The target is a bacterial R3H domain-containing protein.

Target sequence: MSQSDDRTVDQLNEEADIAADYLEGLLDIADYEGDIEMGIRNNRPVVQIVADDDTDIKHLIGRKGEVVDALQQLTRLAVQQKTGERSHLIVDVDGYLKRKRQRLRNMALDAIDEVRETGEPVSLDPMNSFERKIVHDVVREEGMKSRSHGEEPHRYVTVYRKAAAQPAEADGDVDSDVEEFDEE

Starting binder sequence: MNEAEEKLLKKFKNPKERREFKKDLDAILKLVEEILEKGDYDDENAERAVEIVIQLLIERRAERQ

The predicted pose of the binder on its target:
Amino acid sequence: MSQSDDRTVDQLNEEADIAADYLEGLLDIADYEGDIEMGIRNNRPVVQIVADDDTDIKHLIGRKGEVVDALQQLTRLAVQQKTGERSHLIVDVDGYLKRKRQRLRNMALDAIDEVRETGEPVSLDPMNSFERKIVHDVVREEGMKSRSHGEEPHRYVTVYRKAAAQPAEADGDVDSDVEEFDEE
Amino acid sequence: MNEAEEKLLKKFKNPKERREFKKDLDAILKLVEEILEKGDYDDENAERAVEIVIQLLIERRAERQ
Repeated sequence: MSQSDDRTVDQLNEEADIAADYLEGLLDIADYEGDIEMGIRNNRPVVQIVADDDTDIKHLIGRKGEVVDALQQLTRLAVQQKTGERSHLIVDVDGYLKRKRQRLRNMALDAIDEVRETGEPVSLDPMNSFERKIVHDVVREEGMKSRSHGEEPHRYVTVYRKAAAQPAEADGDVDSDVEEFDEE
Repeated sequence: MNEAEEKLLKKFKNPKERREFKKDLDAILKLVEEILEKGDYDDENAERAVEIVIQLLIERRAERQ
């Protein structure tokens, strides 16, 4: 939170410019029509691919966001190559990741509210590792605890108070639920 | 042309489509090669991302027939 956010606006704009150039190259090769909007949100560079005809653009999202996640990963590497520093750039397509993050945040906040009201742990429906990471981050930010249980594709998060009895046996670390590229 | 590339090209029976796909594939690999040659990164995650982008190209070309 504190140390990783020392970058200036000029540095963030540089990352976005490099990312936009790289993504334009990919879109041109793959023959996709789309505009690239650049910005900064929460002290992070954001690059948004948008288009009027959203039928073609959905291919850049992919099933459960797998394509947009891959685009983000490659673009961050391209930025790192040019700047020499690890990038936390966000790549989104037609607001997909923004909407997904908001839904997961709301689910986590609802679970937190229920724990606060009842004092009992709350379990969420199964979700993938990126989604679980978002939930874990919200829970940590709100001052509570969470753990993941089960195995894919049924692995899920339980939210509980720091001083409450721990939920049923967990079979993994919270931090192991997330791949290196956790931005959506 | 290596074995993995040859397998991908076989998905396109039309010689014109195969040449167009090969051209696009080479362009994508050039962009990725610049990243791979200079960066230390998690090899498995980067390889998976490359495969997903290549699959995107394959699906796009199939749509255009």

Every structure and effect described here is a computed prediction, and none rests on a binding measurement.

The first design applies D24→E/R48→V/R60→E to the starting binder, our template, and predicted affinity falls sharply. In the template, D24 rests against target I29, R48 has no lasting partner, and R60 forms a salt bridge with target D56 and a hydrogen bond to the target's D31 backbone. Glutamate at 60 may be repelled by these aspartates, but the variant cannot be placed reliably enough to check.

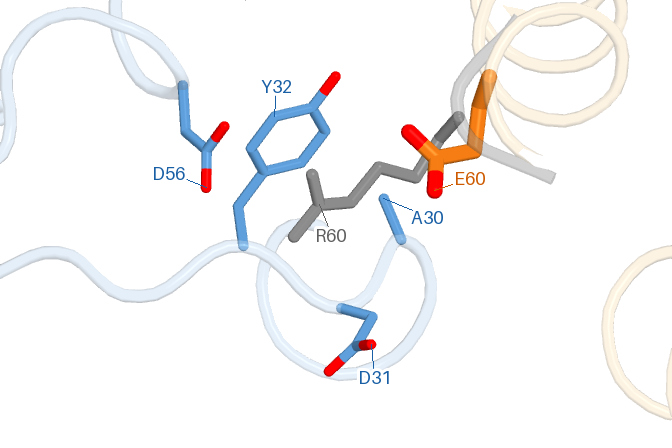
R60→E laid onto the template's pose, with the old side chain gray, the new one orange, and target A30, D31, Y32 and D56 blue. Throughout, dashed lines are the polar contacts of just the one model drawn; a bond that most other predictions lack is treated as absent in the text.

With D24→F/A46→G/R60→W, the design ranks far lower. Its position on the target is uncertain. Template A46 only grazes target L74 and L77, so glycine may cost more in helix stability than in contact. Tryptophan could also be too bulky for the place R60 occupies beside target Y32.

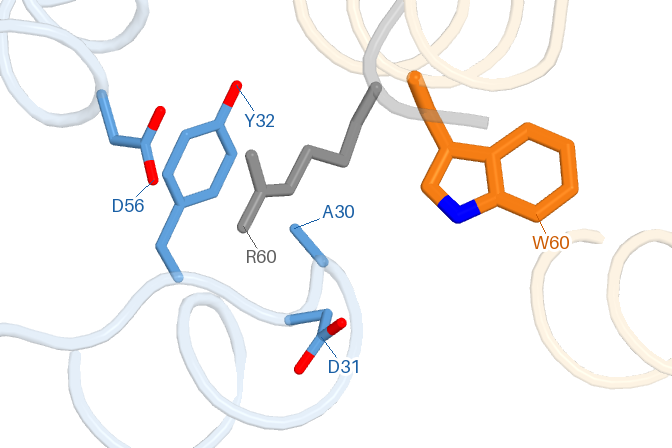
R60→W overlaid on the template's pose, near target D31, Y32 and D56.

I35→M/R60→H greatly reduces predicted binding. No dependable pose emerges. In the template's second helix, I35 lies against target Y22, L77 and A78, and flexible methionine may fill that space less well than branched isoleucine. This design alone cannot separate the two edits.

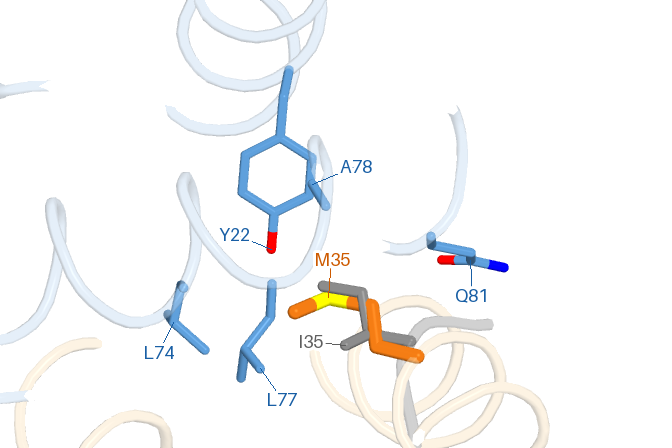
I35→M beside target Y22, L77 and A78.

Next comes I28→F/G39→Y/R60→H, and predicted affinity rises. F28 keeps the contact with target I29 and also reaches L74. Where glycine had no steady partner, Y39 lies against target Q80 and Q81 and hydrogen-bonds to their backbone. H60 gives up the salt bridge but stays beside target D31 and Y32, hydrogen-bonding to the A30 backbone. Binder D24 loses target I29, and binder L56 loses target L60. The added aromatic surface plausibly helps, though no edit is isolated. Histidine at 60 is evidently acceptable here, which casts suspicion on the earlier I35→M. This design becomes the template.

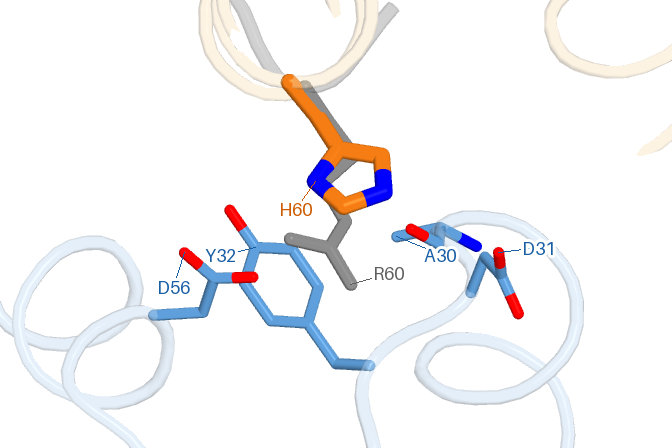
R60→H among target A30, D31, Y32 and D56.

L31→Y/E59→R/R64→L ranks higher than that template. Binder position 31 keeps target Y22 while trading L26 and I29 for A78 and Q81. L64 leans on target D31 in place of arginine's salt bridge, and position 59 has no steady contact before or after. Elsewhere, binder F21 gains target I29 and A30 and binder D24 regains I29, while binder A27 and I35 lose contacts. The benefit may come from this resettling of the second helix. All three edits carry forward.

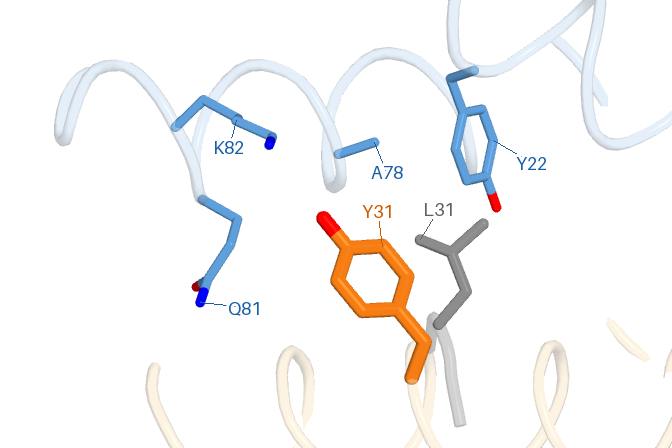
L31→Y near target Y22, A78 and Q81, with the old binder laid onto the new pose.

Predicted binding is strongly reduced by L25→G/H60→F. The complex is too uncertain to show new contacts. Template L25 only brushes target I29, but glycine could loosen its helix. Template H60 sits against target A30 and Y32, next to a polar loop, and phenylalanine keeps a ring there while losing the ability to hydrogen-bond.

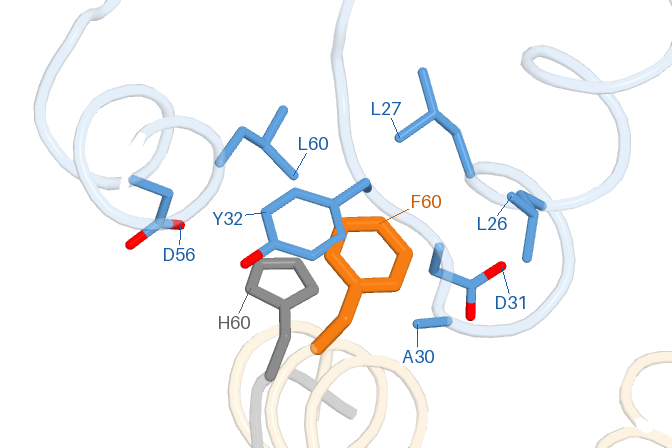
H60→F superimposed on the template's pose, near target A30, D31 and Y32.

The design with A49→V/H60→L also ranks far lower, and has no trustworthy placement. In the template's third helix, A49 fits against target A70, Q73 and L74. An alanine with such close neighbours may have no room to grow, while leucine again makes position 60 wholly nonpolar. Either could be responsible.

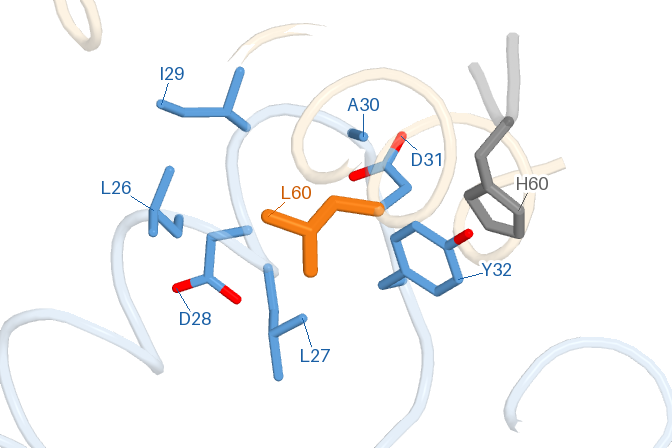
H60→L set onto the template's pose, beside target A30, D31 and Y32.

For I35→L/V53→E/L56→W, predicted affinity falls steeply. Only the old contacts can guide us: binder I35 meets target L77 and Q81, V53 meets A70, L71 and L74, and L56 nestles among Y32, H59, L60 and V67. Glutamate would put a charge against a hydrophobic surface, and tryptophan may overfill the space that leucine occupies.

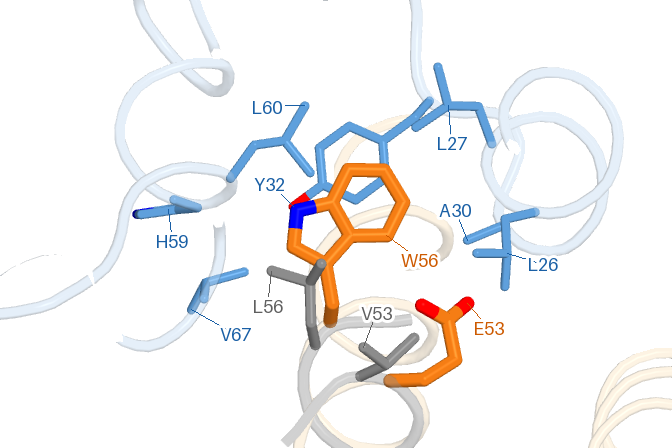
L56→W and V53→E on the template's pose, near target L26, Y32, H59, L60 and V67.

V53→M/L57→V/E63→H leaves predicted binding much reduced. The binder finds no convincing position, even though histidine removes an unfavorable pairing of binder E63 with target D56. Methionine lengthens the side chain at 53, and valine shortens the one at 57, which touched target L26 and A30. Shape probably matters here as well as hydrophobicity.

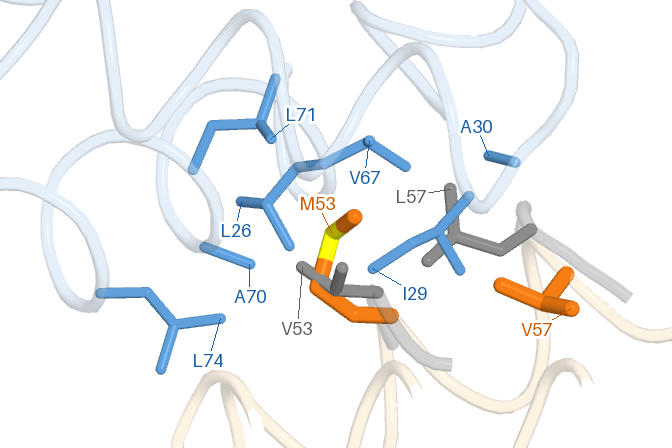
V53→M and L57→V facing target L26, A30, A70, L71 and L74.

After L36→E/V53→S, the design ranks well below the template. Its pose is unresolved. Template L36 makes only glancing contact with target L77, whereas V53 is central to the interface. Small, polar serine would cover target A70, L71 and L74 poorly, making it the likelier cause.

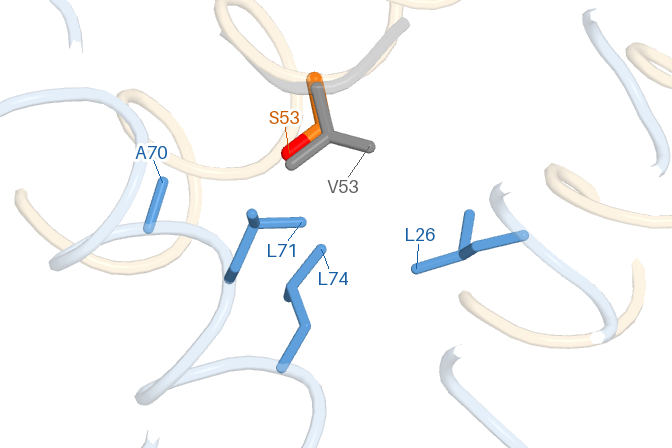
V53→S overlaid on the template's pose, by target A70, L71 and L74.

Y41→R/A49→L/L57→V brings a large fall in predicted affinity. Y41, in the binder's loop, had rested on target L77 and hydrogen-bonded to Q80, a combination arginine may not reproduce. Position 49 again grows and 57 again shrinks. Without a credible pose, these possible costs cannot be told apart.

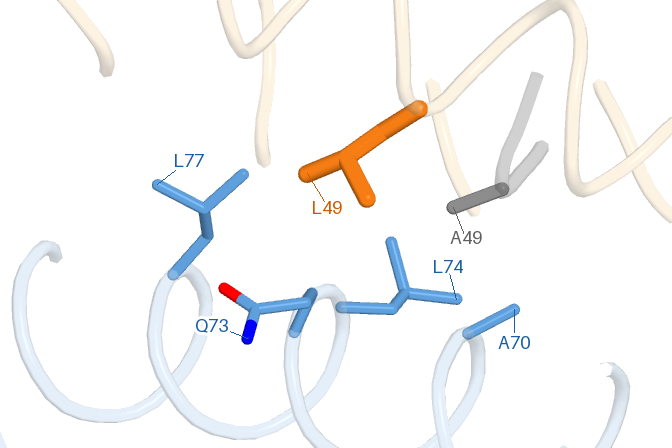
A49→L beside target A70, Q73, L74 and L77.

With L36→I/L56→I/L57→F, predicted binding is reduced. I56 retains target Y32 and V67 but loses H59 and L60, F57 exchanges target L26 for I29 while keeping A30, and I36 loses the faint contact with target L77. Binder F28 takes over target I29 and A30 as F21 and D24 disengage, and the backbone of binder Y31 gains a hydrogen bond to target Y22. Isoleucine branches nearer the backbone than leucine, which may explain its poorer reach at 56.

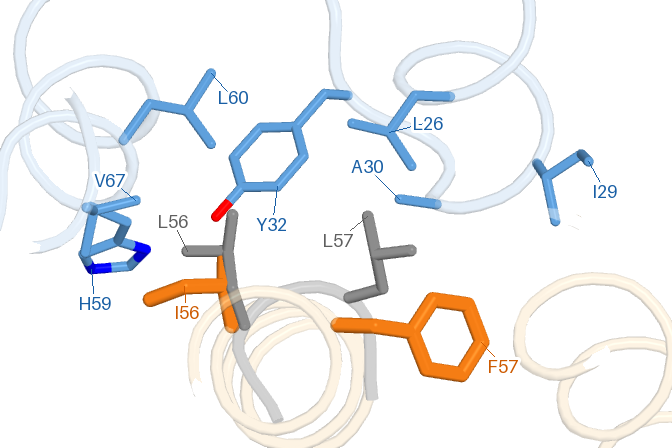
L56→I and L57→F among target L26, I29, A30, Y32, H59, L60 and V67.

The R48→H/V53→W/E63→K design ranks far lower. Yet several contacts look attractive: K63 replaces a repulsion with a salt bridge to target D56, and W53 reaches target L26, A30, L60 and V67 while keeping L71. However, W53 leaves target A70 and L74, and H48 loses a marginal contact with target E66. Binder Y31 shifts toward target G25 and L26, and binder F21 and D24 let go of the target. The large ring may be forcing a poorer overall fit, so new contacts need not mean a better design.

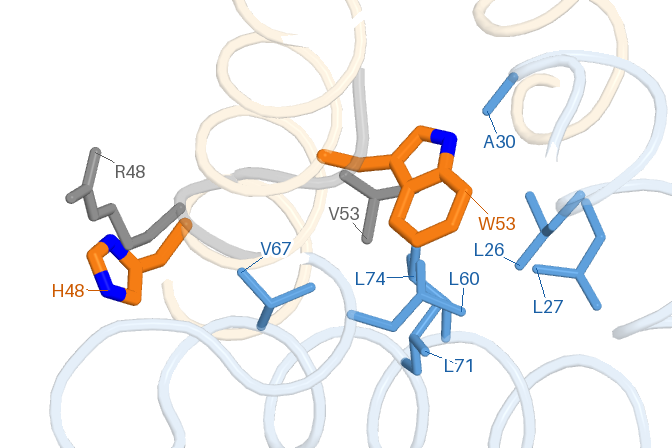
V53→W and R48→H, with target L26, A30, L60, V67 and L71.

Predicted affinity falls markedly with D24→W/Y41→F/I52→L. The modelled placement is unreliable. Phenylalanine lacks the hydroxyl that template Y41 can offer target Q80, leucine reshapes the contact I52 made with target V67 and A70, and tryptophan adds considerable bulk beside target I29. Any of these could matter.

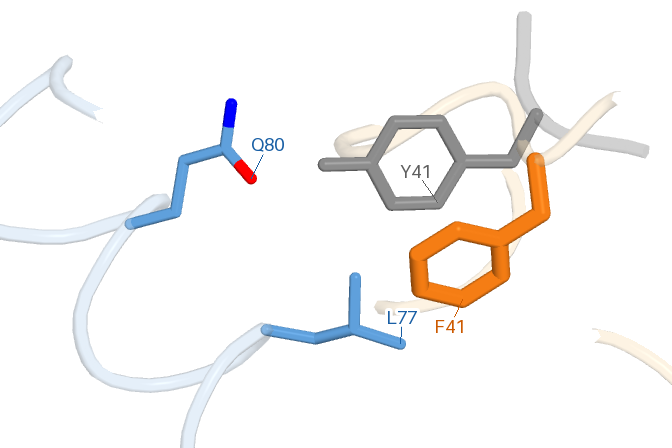
Y41→F laid onto the template's pose, next to target L77 and Q80.

I35→F/H60→K/R61→N reduces predicted binding severely, with no well-defined complex. Template R61 touches target A30 and forms a salt bridge with target D31, which short, neutral asparagine cannot replace. Phenylalanine may crowd target L77 and Q81, and lysine removes the ring that lay against target Y32.

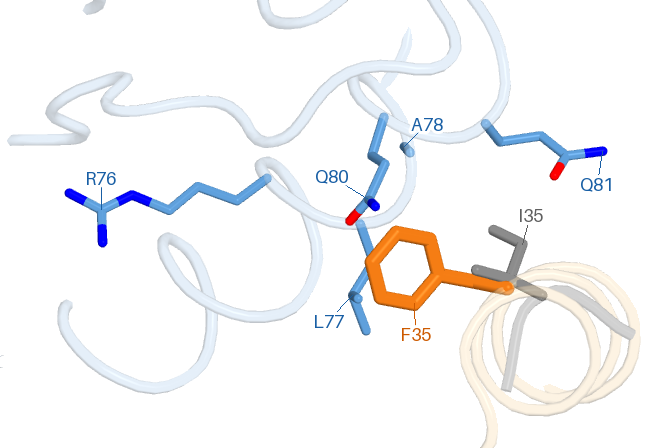
I35→F superimposed on the template's pose, near target L77, A78 and Q81.

With Y31→N/A46→E, predicted binding is improved. Binder Y31 had lain against target Y22, A78 and Q81, whereas N31 only skims Y22 and Q81. E46 lightly touches target Q73, L74 and L77, where alanine grazed L74, and binder V53 loses target L71. These contacts do not explain the gain, though they suggest that position 31 needs no large side chain. Both edits are kept.

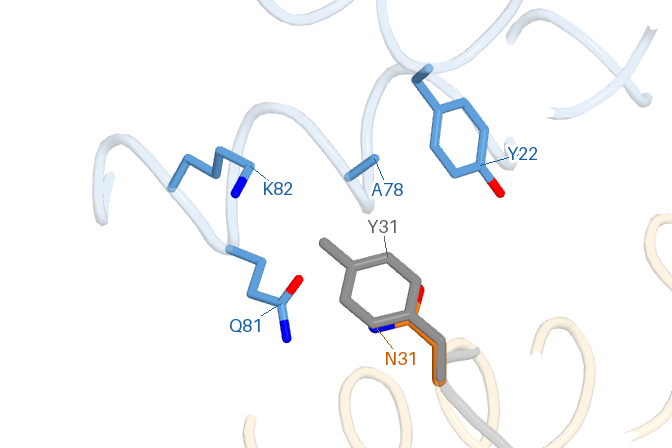
Y31→N near target Y22, A78 and Q81.

This last design is the best overall and ranks far higher than the start, with a confidently predicted interface. Relative to the starting binder, it carries I28→F/L31→N/G39→Y/A46→E/E59→R/R60→H/R64→L.

Final binder sequence: MNEAEEKLLKKFKNPKERREFKKDLDAFLKNVEEILEKYDYDDENEERAVEIVIQLLIRHRAELQ

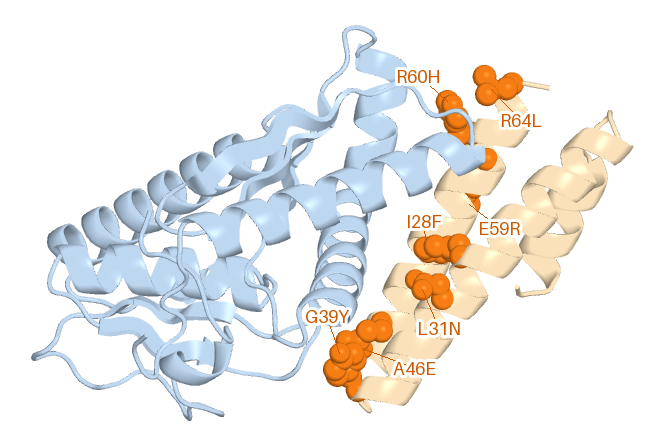
The final complex, with the target pale blue, the binder pale orange and the side chains that differ from the start as orange spheres.

Because edits always come in groups, preferences at single positions remain inferences. The predictions favor a closely fitted hydrophobic face on the binder's third helix: small A49 against target A70 and L74, medium-sized branched I52 and V53 over target V67, A70 and L74, L56 among target Y32, H59, L60 and V67, and L57 against target L26, I29 and A30. On the second helix, they favor aromatic F21 and F28 over target L26, I29, A30 and L74, with I35 against target L77 and Q81.

At the edges, the predictions favor side chains that both make contact and form polar bonds: binder Y39 and Y41 at target Q80, and binder H60 and R61 at the target's D31 loop. Salt bridges at binder positions 60 and 64 appear dispensable, and one at 63 does not rescue its design. The changes to avoid, judging by the lower-ranked designs, are enlarging binder A49, making V53 polar or bulkier, reshaping I35, L56 or L57, replacing Y41, introducing glycine into the helices, and putting an acidic or purely hydrophobic side chain at position 60.